# Designing a minibinder against a DUF3343 domain-containing protein

The target is a DUF3343 domain-containing protein from Bacilli bacterium.

Target sequence: MHSESLKLLITFPTISDAIALEKYCHLHNIPGRLIPTPRKYSSGCGHAWCTELDYREDIIQLMDKYQIDYDGIYEYI

Starting binder sequence: SFKDMSPKELEEAKRRVIRAMRERYEEAKRILREYLPPEDAEEAISHLRQAYEALVKVVLEDDEQDPEDILERFLDYVEDLLEMSLNQ

Computed backbone of the complex, before any changes:
């Protein structure tokens, strides 16, 4: 843990995309949780995946492998 | 493990999980409507409903996922939604 608790946030076009990422993260033991999209980020699907910054590359590889669409990837507090 | 469950045991687990999800979903809707202005409550409920319906569908249709894991993730989502909505 760092003194600043920045997280990785992924937003999606549809809840189906968010659920797909959640599934494969769980199956691959990549920690994270589905949360409501914080109001600071764009509208659209109101669901986001939140995890530790260290998993950024793992998440990108999973989304590419399973063809999961996303809207954005952010650092979030 | 859930993969060792008989078909009957799995069906019973799914029913129990869906009941628990529904009870929490209905409770969360009541809380949101009680503590938020109507417009804000209905916006939060729209997100809640989408998550609820999607995860119930996963319980019913995705045999690769343990129903108990889905319940835990839904309960966590509800807790986050309530905290984010009520704490402005």
């Amino acid at each position: 843990m760092h003194s600043e608790s920045l997280k990785l946030l992924i937003t999606f076009p549809t809840i189906s995309d968010a659920i797909a990422l959640e599934k494969y993260c769980h199956l691959h033991n990549i920690p994270g949780r589905l949360i409501p999209t914080p109001r600071k980020y764009s509208s659209g699907c109101g669901h986001a995946w939140c995890t530790e910054l260290d998993y950024r590359e793992d998440i990108i590889q999973l989304m590419d492998k399973y063809q999961i669409d996303y809207d954005g990837i952010y650092e979030y507090i | 493990s859930f993969k060792d469950m008989s078909p009957k045991e799995l069906e019973e687990a799914k029913r129990r999980v869906i009941r628990a999800m529904r009870e929490r979903y209905e409770e969360a809707k009541r809380i949101l409507r009680e503590y938020l202005p109507p417009e804000d409550a209905e916006e939060a409920i729209s997100h809640l409903r989408q998550a609820y319906e999607a995860l119930v569908k996963v319980v019913l249709e995705d045999d690769e996922q343990d129903p108990e894991d889905i319940l835990e993730r839904f309960l966590d989502y509800v807790e986050d939604l309530l905290e984010m909505s009520l704490n402005q």

All structures and binding outcomes here are computed, and only experiments could confirm them.

## Helices 2 and 3 and the loop between them

The first design swaps Leu81Met in the binder's helix 3, and predicted binding is unchanged. Leucine rests against the target's Pro36, and methionine does the same. Both are nonpolar and of similar size, so either seems able to cover the proline ring. Elsewhere, the binder's Gln50 trades its packing against target His47 for a hydrogen bond. The starting design remains the current lead.

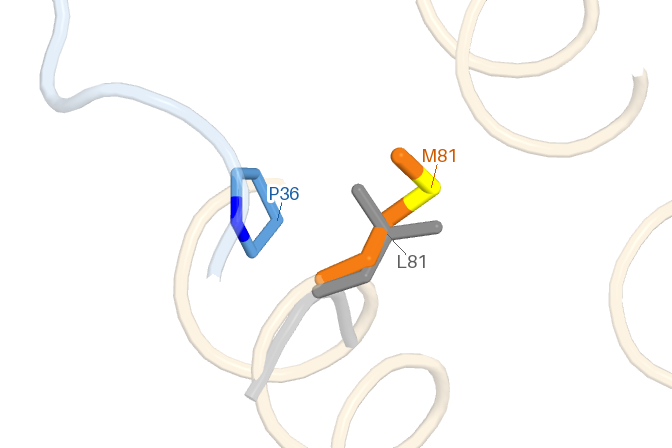
Leu81Met beside target Pro36, with the old side chain in gray, the new one in orange and the target's residues in blue. Throughout, dashed lines are the polar contacts of just the one model drawn; a bond that most other predictions lack is treated as absent in the text.

Ala54Gly, in helix 2, makes no appreciable difference in silico. The alanine's methyl group lies against target Ile15, whereas glycine has no side chain and only grazes target Ile19. This small hydrophobic contact appears to contribute little by itself. The swap is not kept.

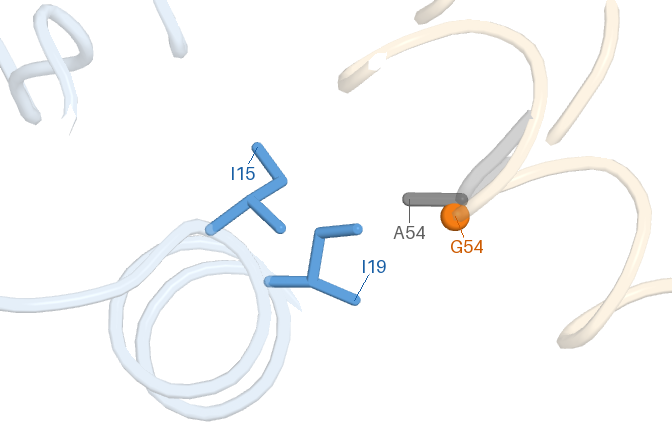
Ala54Gly with target Ile15 and Ile19.

With Glu43Asp, also in helix 2, the model rates the binder about as likely to bind as before. Glutamate forms a salt bridge with target Arg39, which aspartate, one carbon shorter, scarcely reaches. The binder's His47 also loses its backbone hydrogen bond to the target's own His47, while Gln50 again shifts from packing to hydrogen bonding. The Arg39 bridge seems dispensable, though nothing is gained by giving it up, and Glu43 stays.

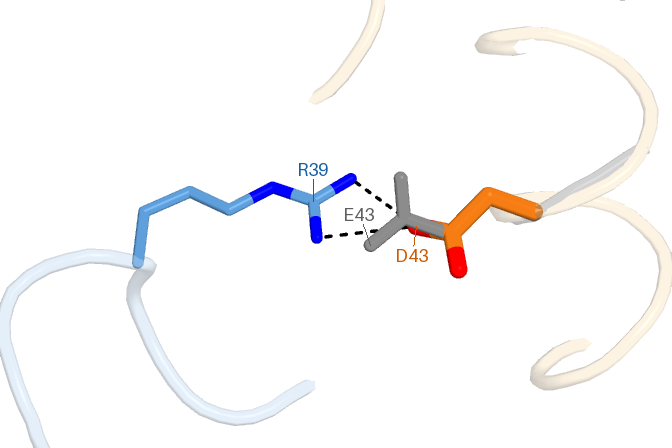
Glu43Asp with target Arg39.

Asp62His, in the loop between the two helices, sharply reduces predicted binding. Aspartate makes a salt bridge with target Lys23, and with histidine in its place the model finds no reliable bound arrangement. A bulkier, mostly neutral ring is a poor substitute for a carboxylate beside a lysine, and it might also disturb the loop's shape. Without a dependable structure, these explanations cannot be separated. The swap is rejected.

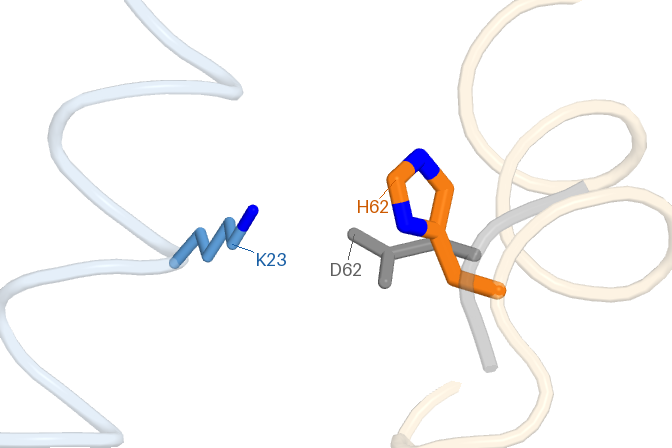
Asp62His with target Lys23.

## The middle of helix 2

The next design carries Leu55Lys, and the modelled interface improves greatly. Leucine packs against target Ile19. Lysine preserves that contact and adds a salt bridge to target Glu22. Its build suits such a spot: a long hydrocarbon stem can lie along a nonpolar residue while the charged tip reaches an acid.

The binder's Arg73 gives up its own bridge to Glu22, and Asp69 stops packing against target His26. The gain despite these losses suggests that position 55 is the better place from which to pair with Glu22. This design becomes the current lead.

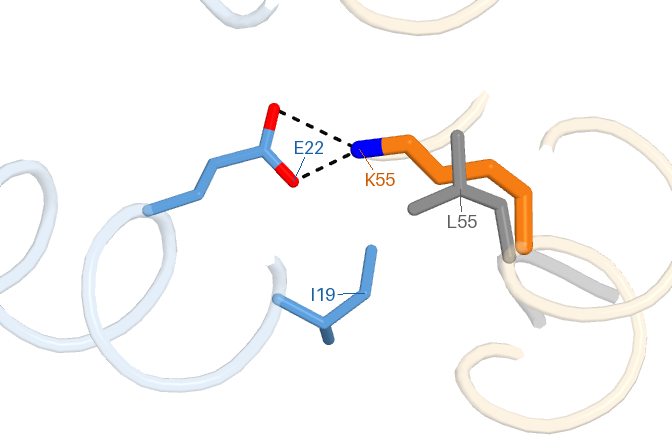
Leu55Lys with target Ile19 and Glu22.

Adding His47Leu to the binder improves predicted binding further. The binder's histidine packs against target Gly46 and hydrogen-bonds to target His47 through the backbone. Leucine loses that bond but packs against both residues. Glycine leaves the target's main chain exposed, and a nonpolar side chain may cover it at less cost than a polar ring that must shed water. The current lead now carries His47Leu/Leu55Lys.

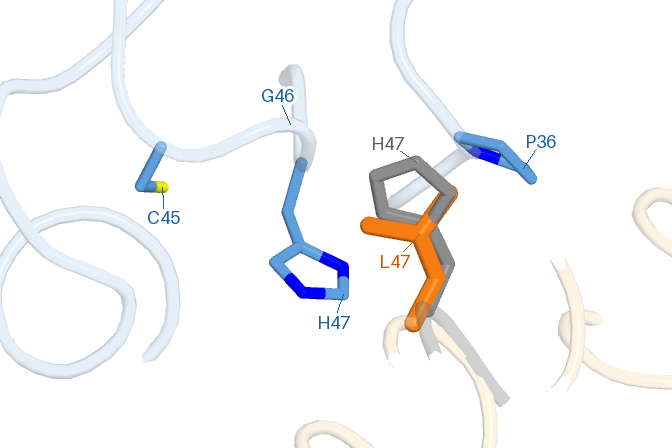
His47Leu with target Pro36, Cys45, Gly46 and His47.

## Along the two helices

Asp80Ser, in helix 3, leaves predicted binding essentially where it was. Aspartate forms a salt bridge with target Arg33 and packs against target Ile35, and serine retains only the packing. Exposed charge pairs often yield little because water competes for both partners, which may be the case here. The current lead keeps Asp80.

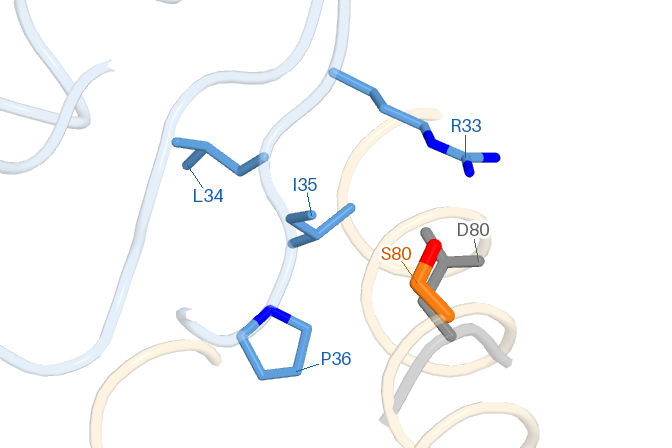
Asp80Ser with target Arg33, Leu34, Ile35 and Pro36.

The Leu81Tyr design underperforms badly in silico. Tyrosine still packs against target Pro36, as leucine does, but contacts change across helix 2. The binder's Gln50 loses its hydrogen bond to target His47, and both Ala54 and Lys55 come away from target Ile19. The Arg73 bridge to target Glu22 returns without rescuing the design.

Since methionine is tolerated at position 81, the likely problem is the large, rigid ring, which may alter how the whole binder seats. Leu81 is retained.

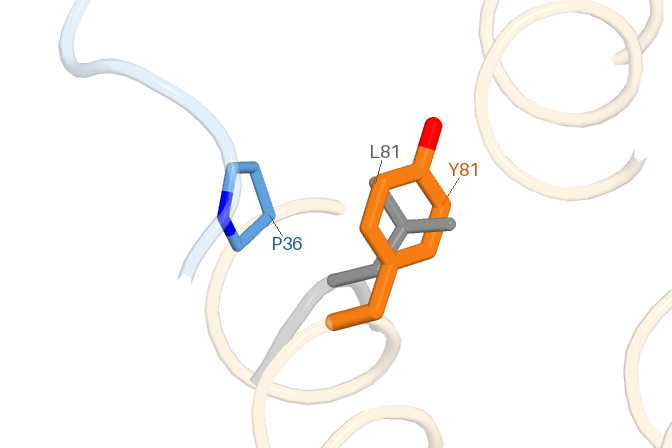
Leu81Tyr with target Pro36.

Lys55Leu restores the original residue in helix 2, and predicted binding is reduced. Leucine still covers target Ile19 but cannot pair with target Glu22. The binder's Arg73 resumes that pairing and Asp69 packs against target His26 again, reversing the earlier rearrangement. Lysine is thus preferred with either histidine or leucine at binder position 47, which strengthens the case that its salt bridge matters. Lys55 stays.

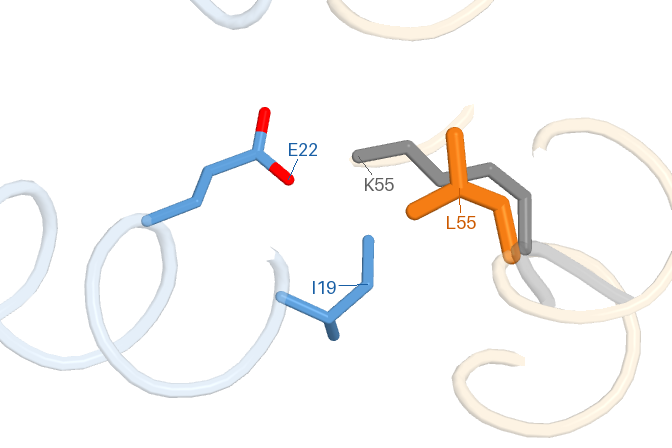
Lys55Leu with target Ile19 and Glu22.

## Helix 3 and its margins

Glu83Tyr performs on a par with the current lead in silico. Glutamate has no lasting contact with the target, while tyrosine reaches His2 near the target's N-terminus. Chain ends are often mobile, so packing against one may be worth little. The swap is not adopted.

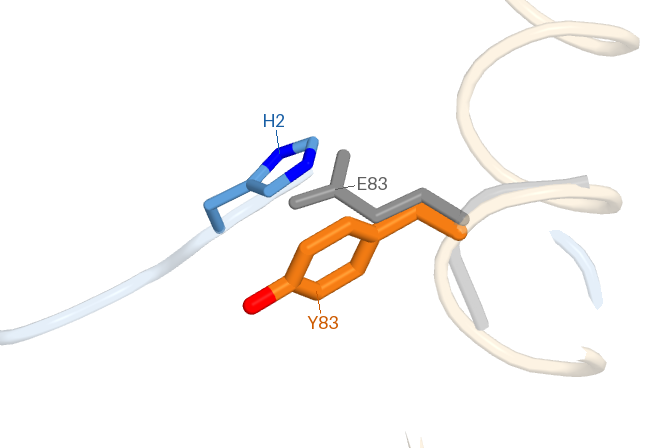
Glu83Tyr with target His2.

After Asp76Pro, predicted binding is again unchanged. Aspartate only brushes target Arg33, and proline makes no persistent contact, so little is lost at the interface. Proline does usually strain a helix because it cannot donate a backbone hydrogen bond, and this result is not evidence that the fold would be equally stable. Asp76 remains.

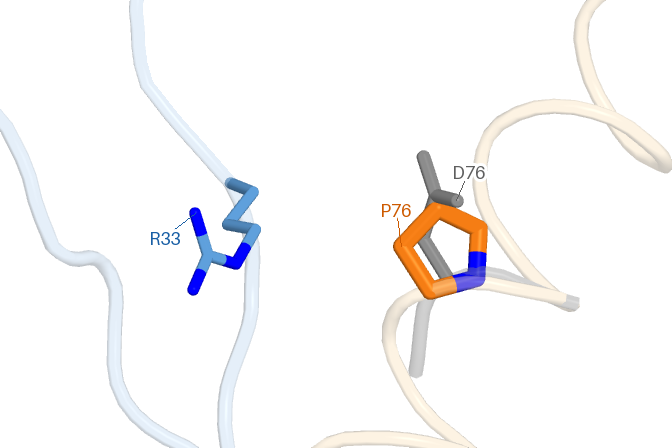
Asp76Pro with target Arg33.

The Asp69Ser design is neither more nor less likely to bind, by the model. Aspartate hydrogen-bonds to target His26, which the shorter serine hardly touches. Meanwhile the binder's Arg73 regains its salt bridge with target Glu22. Either the hydrogen bond is minor or the recovered bridge offsets its loss. The current lead stands.

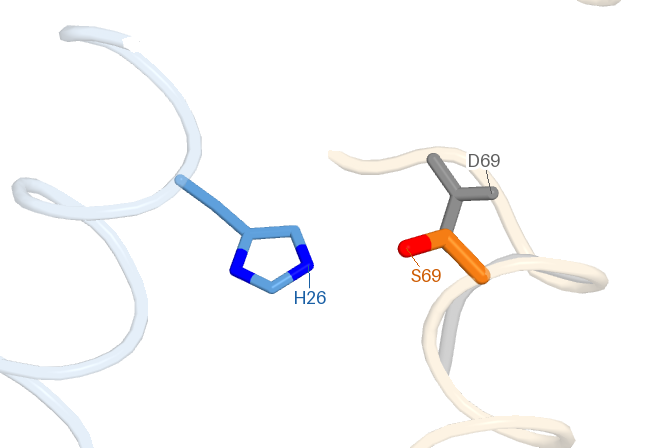
Asp69Ser with target His26.

Tyr77Phe has no clear effect on predicted binding. Tyrosine lies across the target's Leu34, Ile35, Pro36 and His47 and hydrogen-bonds to that histidine. Phenylalanine lacks the hydroxyl and loses both the bond and the Leu34 contact, but its ring still covers the rest. Elsewhere, the binder's Arg73 gains a hydrogen bond to target His26, and Leu47 slips off target His47. The hydroxyl appears optional, and the current lead keeps its tyrosine.

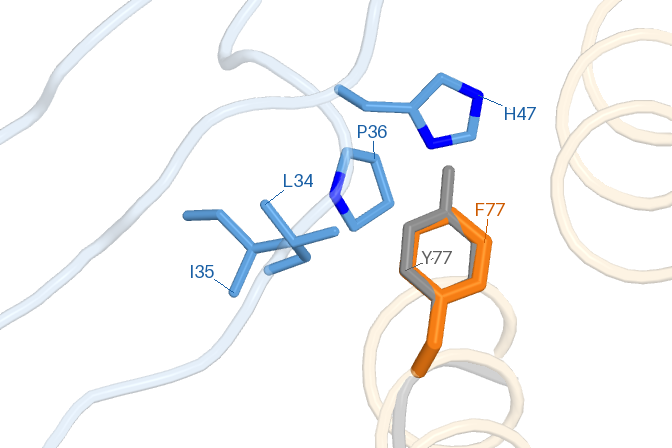
Tyr77Phe with target Leu34, Ile35, Pro36 and His47.

## The loop and its flanking helices

With Glu64Ser in the loop, the modelled interface holds steady. Glutamate both packs against target Lys23 and forms a salt bridge with it, whereas serine makes only glancing contact. The binder's Arg73 picks up a hydrogen bond to target His26. Asp62 is still present to pair with Lys23, which may explain why this acid can be spared. The swap is not carried forward.

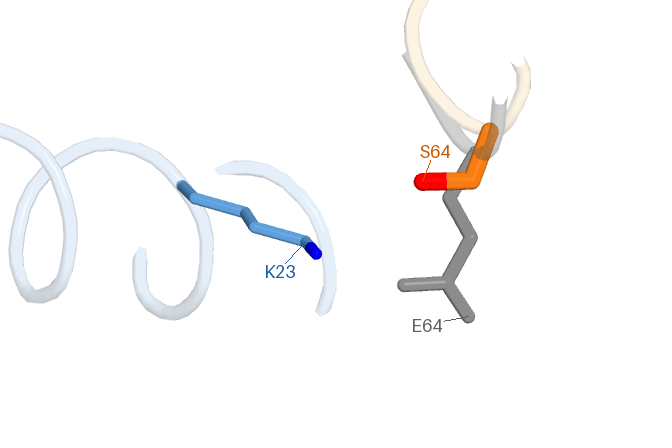
Glu64Ser with target Lys23.

Leu60Glu, near the end of helix 2, does not move predicted binding either way. Neither side chain is in sustained contact with the target, so even a change from hydrophobic to charged has no partner there to attract or repel. Leu60 is left in place.

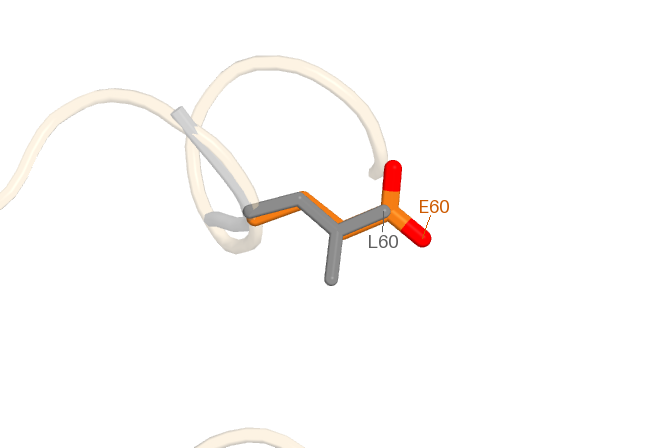
Leu60Glu, with no target residue near enough to be drawn.

Tyr77Gly, back in helix 3, makes the binder far less likely to bind, by the model. All of the tyrosine's contacts with target Leu34, Ile35, Pro36 and His47 vanish, and the binder's Met84 loses target Pro38. A backbone hydrogen bond from Leu47 to target His47 and packing of Gln50 against target Ile15 do not make up the loss.

Set beside the tolerated phenylalanine, this points to the ring as the important part of Tyr77. Glycine probably leaves a gap over the target's strands and may also loosen the helix. The swap is discarded.

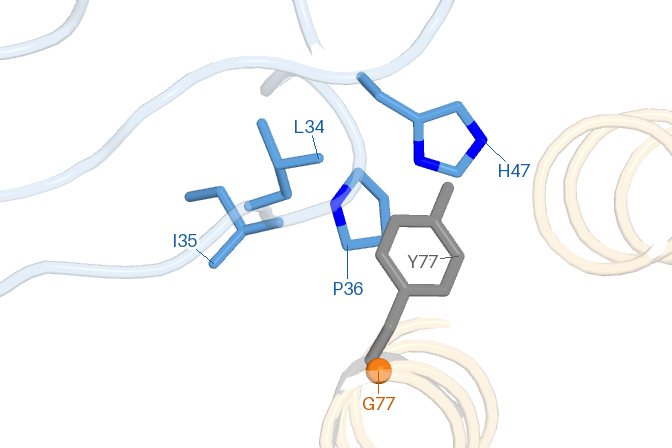
Tyr77Gly with target Leu34, Ile35, Pro36 and His47.

When the loop takes Gln65Glu, the modelled interface deteriorates. Both glutamine and glutamate pack against target Lys23, and the new charge forms no salt bridge with it. The binder's Asp62 gains packing against Lys23 and Arg73 regains its bridge to target Glu22, so the contacts do not explain the decline. One possibility is repulsion in a loop that already holds several acids. Gln65 stays.

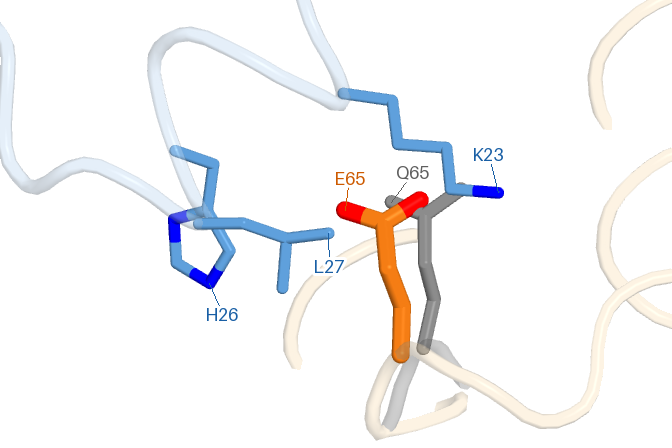
Gln65Glu with target Lys23, His26 and Leu27.

## Beside the target's strands

Asp80Thr matches the current lead in silico. Threonine replaces the aspartate's salt bridge to target Arg33 with a hydrogen bond, keeps the packing against target Ile35 and extends it to Pro36. The binder's Asp76 now forms a bridge to Arg33. As with serine, the charge at position 80 appears unnecessary, and every residue tried there preserves the Ile35 contact. The swap is not taken up.

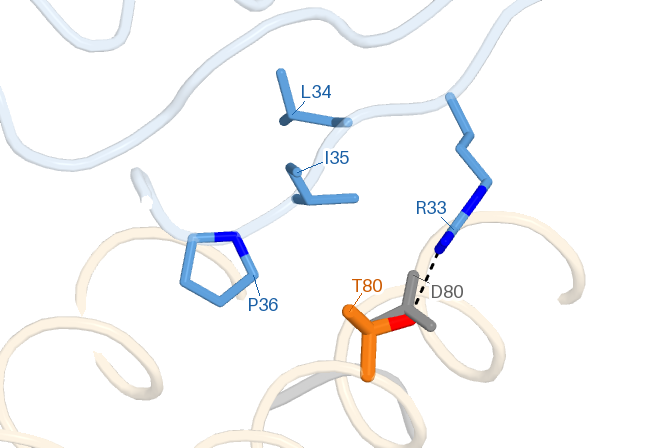
Asp80Thr with target Arg33, Leu34, Ile35 and Pro36.

Ala51Gln, in helix 2, brings no net change in predicted binding. Alanine only skims target Ile15 and His47, while glutamine packs against that histidine and hydrogen-bonds to it. The binder's Gln50 also gains packing there, but Lys55 loses its contact with target Ile19. The gains and the loss may cancel, and Ala51 is retained.

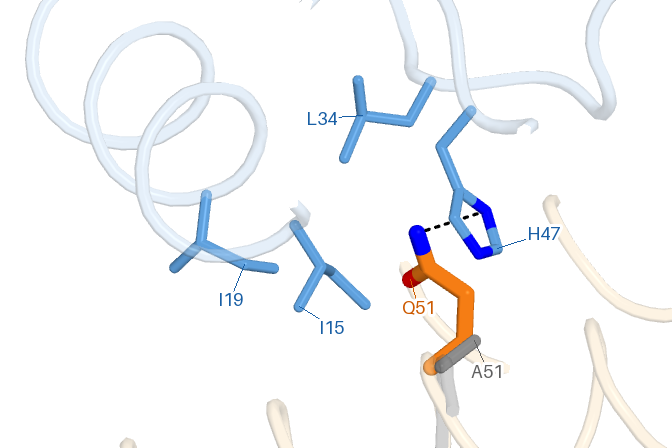
Ala51Gln with target Ile15, Ile19, Leu34 and His47.

## What the target wants from a binder

The best design overall carries His47Leu/Leu55Lys. It far outperforms the starting design in silico, and its interface is modelled with confidence.

Final binder sequence: SFKDMSPKELEEAKRRVIRAMRERYEEAKRILREYLPPEDAEEAISLLRQAYEAKVKVVLEDDEQDPEDILERFLDYVEDLLEMSLNQ

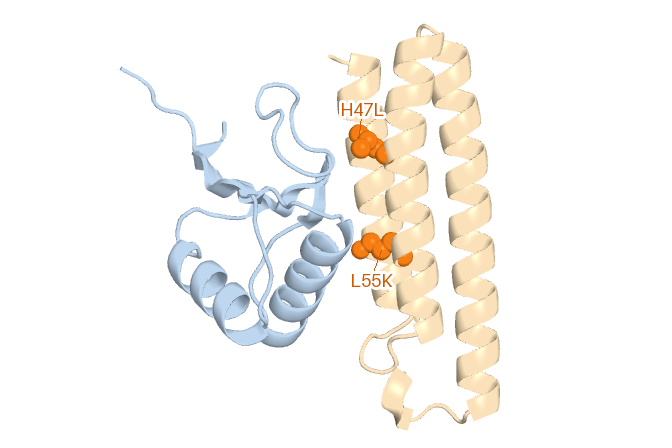
The final complex, with the target in pale blue, the binder in pale orange and the side chains that differ from the start as orange spheres.

On helix 2, the predictions favor lysine at binder position 55, where one side chain can both pack against target Ile19 and pair with Glu22. At position 47 they favor leucine over histidine, covering the target's Gly46 and His47.

On helix 3, they favor an aromatic ring at position 77, either tyrosine or phenylalanine, over the target's Ile35, Pro36 and His47. Position 81 suits a medium-sized nonpolar residue, such as leucine or methionine, against Pro36. In the loop facing target Lys23, the model prefers aspartate at 62 and neutral glutamine at 65.

The predictions argue against removing the ring at 77, adding one at 81, placing histidine at 62 or putting another acid at 65. By contrast, the polar contacts from binder positions 43, 64, 69 and 80 can each be given up singly with little computed cost, and extra contacts from 51 or 83 bring no predicted gain.